The starting design is a helical minibinder of 89 residues: SFEALKQRLIDEARAAGLSPADFASTERMAREATDLDDLMLAVVNFLNGAKKVRPRGEVRRTGERLIDFIAKELQKRRNLRNAEARVLN

Its target is a Caeruleovirus phage protein, possibly a single domain of it: MKINLPTEKKVNNYQIGDVVVLATTGSAYFIFKNPATKEYSLLKEDMQTYATGRHASLEALVLEMERLSGNVTHYPKKDYTLNVVRKEVN

Here is the predicted structure of the unmutated complex.
């Protein structure tokens, strides 16, 4: 396991399943492709709703994401893992 | 209230004189918003559209009150970003 903060923005190699944090909201999202509709979106952490509209291509999603948030922190799935951590009650 | 913020954004966007396309996209984002994060994205979309049709100083004033309120509410969620760091991406 390794926890690293990027020293520079990484904007060129977005893939389905990556995590992004939008500076505008401060929230994390999954880059998601709906298998039924073939549309791309930013999926919220609840796994049920989208932060932006739906897009026909990954490139269109990335352009809109970057237009709405000039600073995007990128966590490529190949470099990071997700861990289950018990939430505090409050 | 959240609904009041949606309507306020739509009203401000209408008053700003955005292009028809920029108003339509801003209105859609505001009406579809389900939380303050979504609404902040709609506000950014509004400001991007307003920059095309207004002097620089007026763009800032047009959105300033909405941005300030939404930003304050989002800052209450600062602990949420710290909780997300516990996921250890």

Every structure and binding change here comes from computation, with nothing measured at the bench.

The binder leans mainly on its third helix. Its M40 and L41 lie against the target's T24 loop, its V44 and N45 meet the target helix bearing R67 and L68, and its T34, D35 and D38 gather around target K44. Substitutions always name binder residues.

## Design 1

What does L5→K + M40→I + E84→M do to the starting design?

Result: Computed binding rises sharply, and this becomes the current lead. Only position 40 has a steady hold on the target, resting against T24 as either methionine or isoleucine. The pose shifts: binder L41 trades target A51 for L22, binder K76 hydrogen-bonds to the target's T25 backbone, and binder N79 reaches target T24. The stiffer, branched isoleucine may favor this seating, but its effect is not isolated.

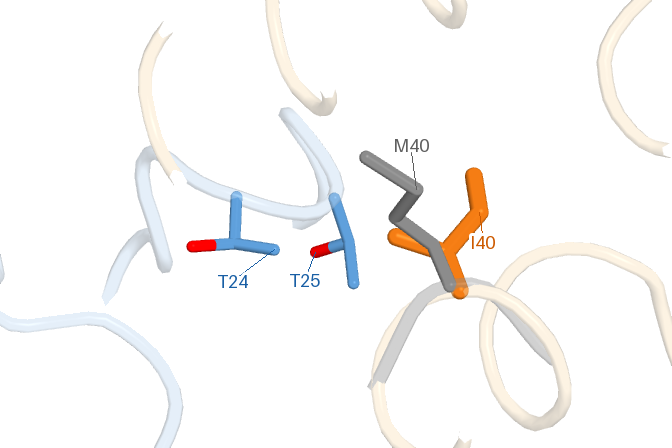
M40→I beside target T24 and T25, with the old side chain gray, the new one orange and target residues blue. In every panel, a dashed line is a polar contact in that particular model; a bond that most other predictions lack is treated as absent in the text.

## Design 2

How does the current lead take D37→N + D38→V + R86→E?

Result: It becomes a far poorer predicted binder, with no reliable placement. In the lead, D37 hydrogen-bonds to target S27, D38 pairs with target K44, and R86 bonds to the target backbone at L68 and S69. Valine cannot form a salt bridge, and glutamate cannot donate arginine's hydrogen bonds, so several losses may combine.

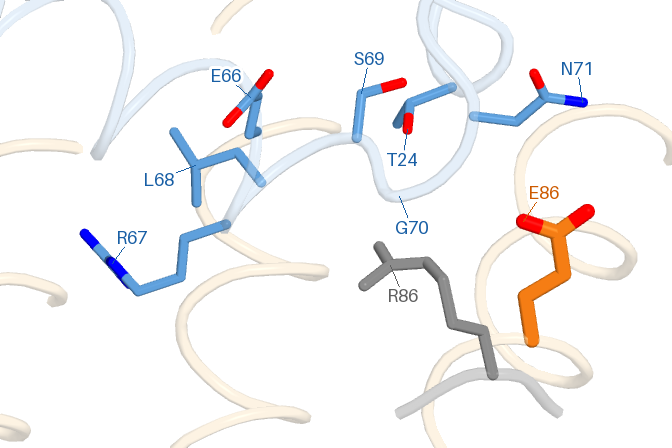
R86→E near target R67, L68, S69 and G70.

## Design 3

What follows from D35→E + V44→L + K76→L?

Result: Computed binding falls steeply, and the pose is uncertain. Leucine at 76 cannot keep lysine's bond to target T25. The other substitutions preserve chemistry but add length, which might disturb the fit against target K44 and L68.

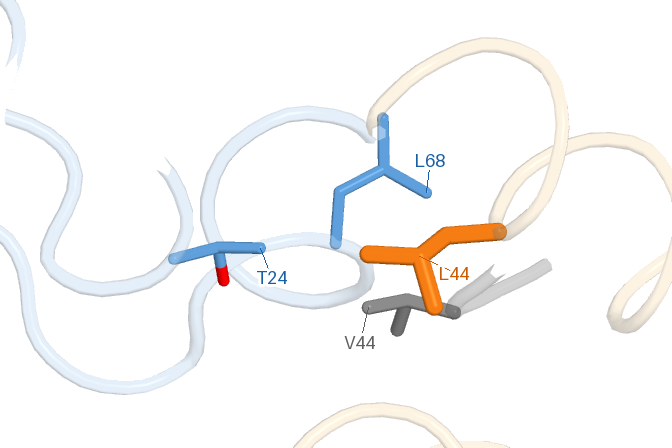
V44→L with target T24 and L68.

## Design 4

Where does S25→K + N48→L take the design?

Result: Computed binding goes up, and both substitutions enter the current lead. S25 had no lasting contact, whereas lysine forms a salt bridge with target E64, despite the nearby positive R67. N48 only grazed target R67, while leucine settles against it, plausibly along the arginine's nonpolar stem. Either or both could supply the gain.

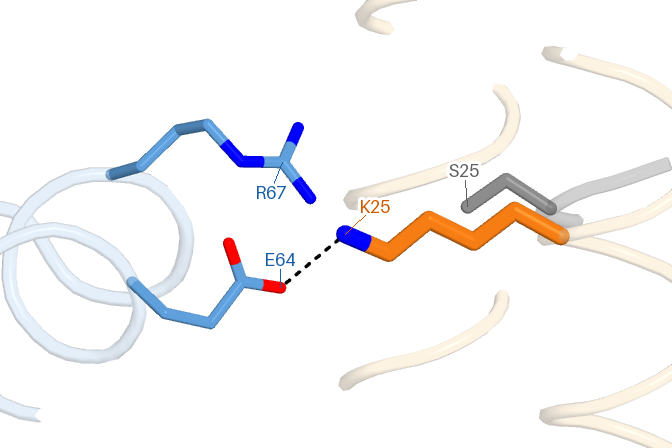
S25→K with target E64 and R67.

## Design 5

What about V44→D + A83→G + R86→M?

Result: This is a much poorer predicted binder. The pose moves, and aspartate only brushes target L68, which valine covered. Positions 83 and 86 leave target T24 and the R67–G70 stretch, with methionine landing on target Y80 and L82. A charge at a nonpolar contact and the loss of arginine's backbone bonds are both plausible causes.

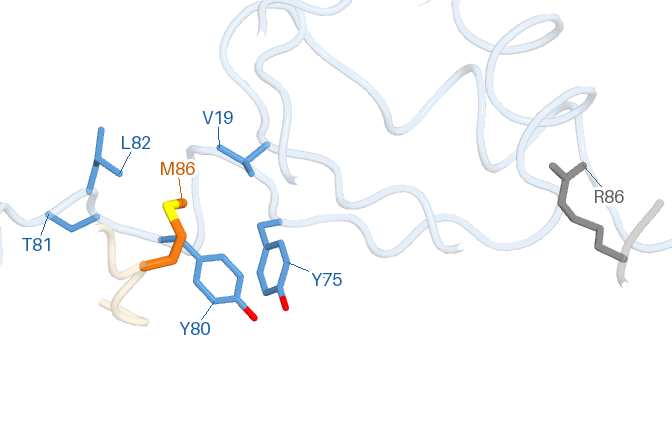
R86→M near target Y80 and L82, with the old binder laid onto the new pose.

## Design 6

How does the aromatic pair D38→Y + L48→F fare?

Result: Computed binding drops a long way, leaving no dependable pose. Tyrosine gives up the charge that paired with target K44, and phenylalanine may be too bulky for leucine's place against target R67.

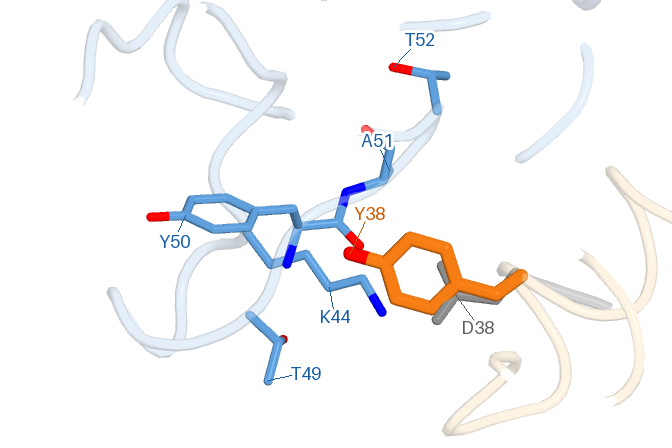
D38→Y near target K44 and Y50, overlaid on the lead's pose.

## Design 7

Does N45→Q + D68→S make a difference?

Result: Computed binding holds about level, so the lead stays. Glutamine keeps asparagine's amide and its hydrogen bond to target R67. Binder position 68 makes no regular contact either way, and binder L41 slips off target L22 at no evident cost.

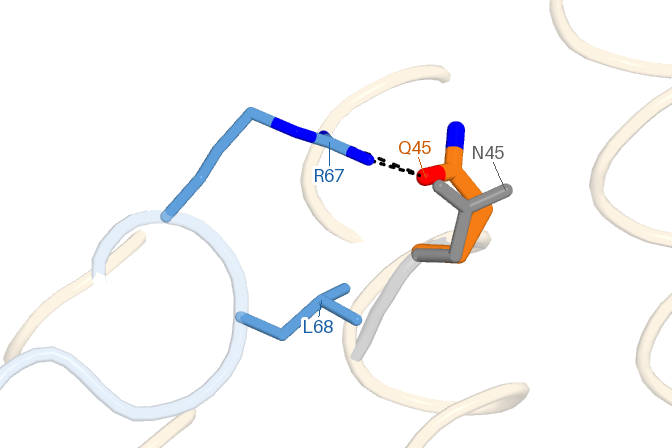
N45→Q beside target R67 and L68.

## Design 8

And N45→Q + K76→R + N79→R?

Result: Predicted binding is essentially unchanged, and the lead is retained. Glutamine again bonds to target R67. Position 76 loses its bond to target T25, and binder I40 and L41 leave target T24 and L22, respectively. R79, however, spreads beyond target T24 to T25 and G26, perhaps compensating.

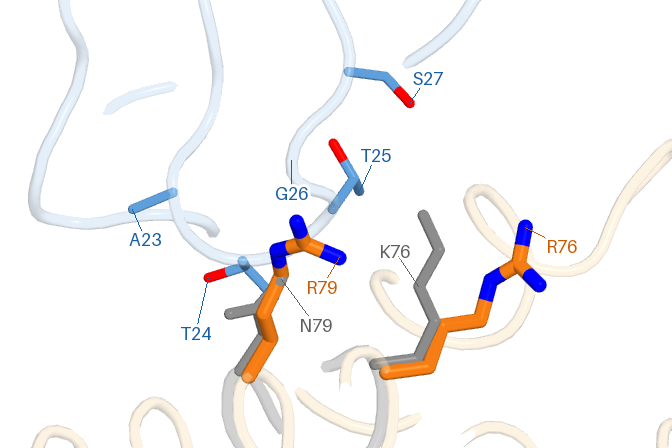
N79→R and K76→R along the target's A23–S27 stretch.

## Design 9

What happens with L41→D + R86→Y?

Result: The design is a far poorer predicted binder and finds no convincing pose. L41 nestled among target L22, T24 and T25, where burying a charge is probably costly. Tyrosine is also unlikely to reproduce R86's bonds to the target's R67–S69 backbone.

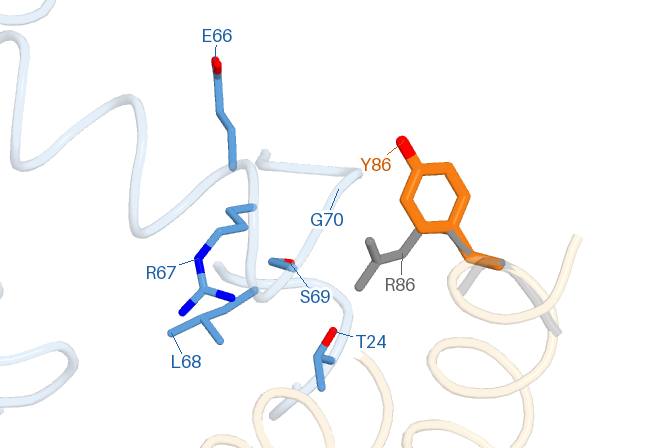
R86→Y by target R67–G70, overlaid on the lead's pose.

## Design 10

How does D37→E + L41→N + L48→V compare?

Result: Down goes computed binding, by a wide margin, with the placement unresolved. Asparagine makes the nonpolar contact at 41 polar, glutamate may overreach target S27, and valine may fall short of target R67.

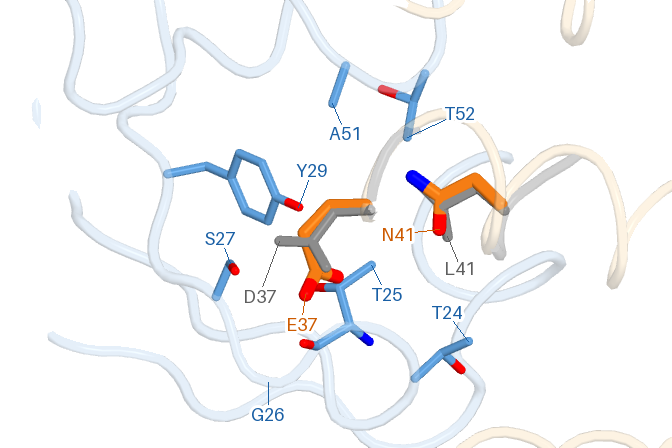
L41→N and D37→E near target T24, T25 and S27, overlaid on the lead's pose.

## Design 11

What comes of K25→D + D37→L + N79→F?

Result: Predicted binding is much weaker, and no trustworthy pose emerges. Aspartate at 25 would face target E64 with the same charge, leucine cannot hydrogen-bond to target S27, and phenylalanine adds bulk by target T24.

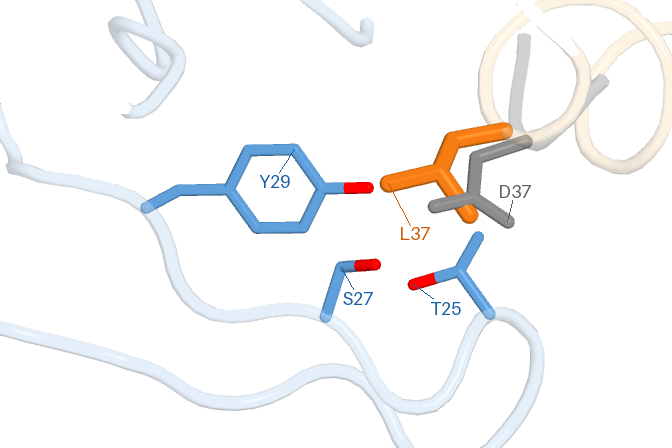
D37→L with target T25, S27 and Y29, overlaid on the lead's pose.

## Design 12

What is the effect of K25→Y + I40→Q + N45→Y?

Result: Computed binding declines heavily. Y25 exchanges the salt bridge to target E64 for contact with target G53. Y45 lies against target E64 and L68 but loses the bond to R67. Q40 now hydrogen-bonds to the target's T24 backbone, yet the new contacts apparently cannot replace the old.

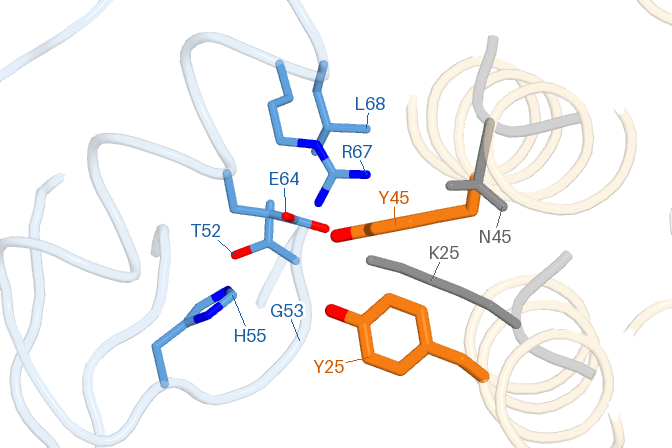
N45→Y and K25→Y among target G53, E64, R67 and L68.

## Design 13

Where does D35→H + N45→F land?

Result: It is a much poorer predicted binder. Histidine reduces the salt bridge with target K44 to a hydrogen bond, and phenylalanine touches target R67 and L68 without the amide's bond. A new salt bridge from binder E32 to target R54 does not rescue it, suggesting that the original polar pairings matter.

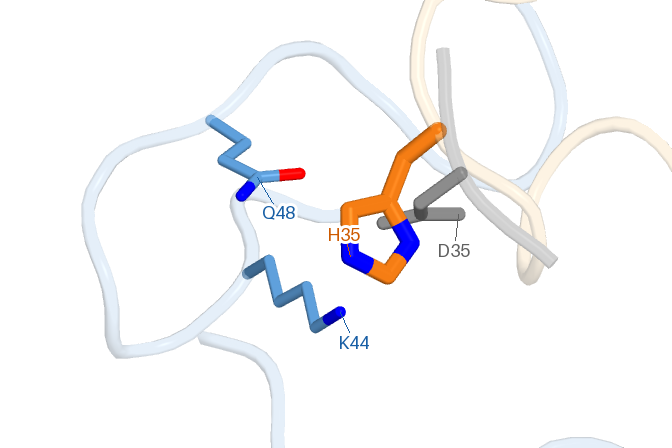
D35→H with target K44 and Q48.

## Design 14

How does K25→W + T34→E + L48→A turn out?

Result: Computed binding is far lower. Tryptophan only skims target E64, and alanine hardly reaches target R67. Glutamate rests on target T49 instead of bonding to K44 as threonine did. All three positions loosen their former hold, so the loss may be shared.

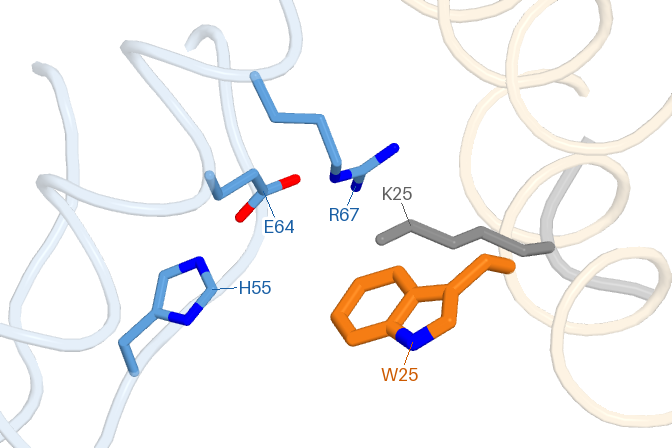
K25→W near target H55, E64 and R67.

## Design 15

What does K25→Y + D37→T bring?

Result: Predicted binding falls greatly, and the pose cannot be trusted. Tyrosine removes the charge facing target E64, and threonine may not reach target S27. Design 12 retained a pose with Y25, which casts suspicion on position 37, though its other substitutions differed.

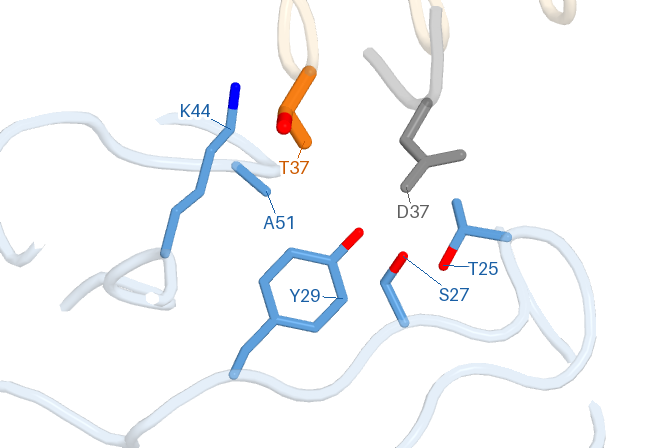
D37→T near target T25 and S27, overlaid on the lead's pose.

## Design 16

What does D35→M + D38→Q + I40→L do?

Result: The outcome is a far poorer predicted binder with no settled placement. Both salt-bridge partners of target K44 are gone, a likelier cause than the modest reshaping beside target T24.

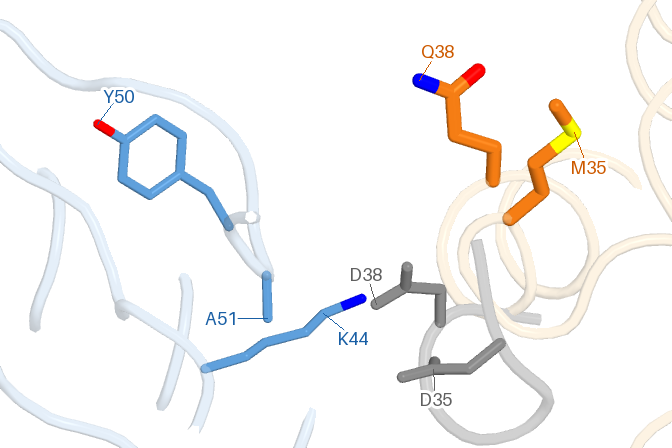
D38→Q and D35→M around target K44, overlaid on the lead's pose.

## What the target wants

Design 4 is the best overall, a far better predicted binder than the start, with a confidently modelled interface. It carries L5→K + S25→K + M40→I + N48→L + E84→M.

Its sequence is: SFEAKKQRLIDEARAAGLSPADFAKTERMAREATDLDDLILAVVNFLLGAKKVRPRGEVRRTGERLIDFIAKELQKRRNLRNAMARVLN

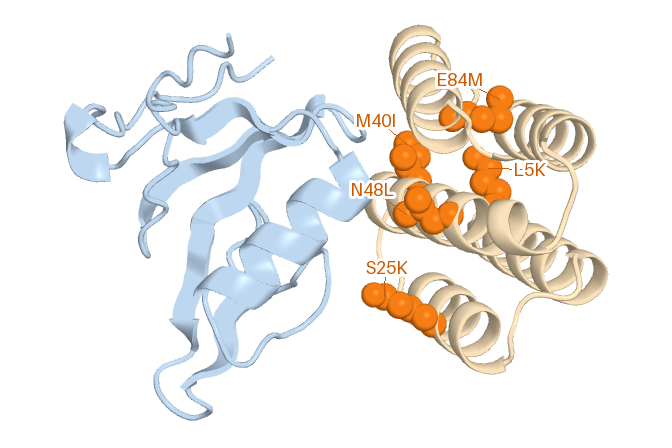
The final complex, with the target pale blue, the binder pale orange and side chains that differ from the start as orange spheres.

The predictions favor a center of aliphatic side chains: binder I40 and L41 on the target's L22–T25 stretch, V44 on target L68, and L48 on target R67. Around it they favor matched polar partners: binder T34, D35 and D38 for target K44, D37 for target S27, K25 for target E64, and an amide at 45, asparagine or glutamine, for target R67. From the fifth helix, binder R86 bonds to the target's R67–S69 backbone and A83 rests on target T24, while positions 76 and 79 tolerate arginine together.

Since substitutions always came in groups, each preference is an inference. The predictions argue against polar or charged residues at binder positions 41 and 44, aromatics at 25, 45 and 48, replacing D37 or R86, and stripping away the negative charges around target K44.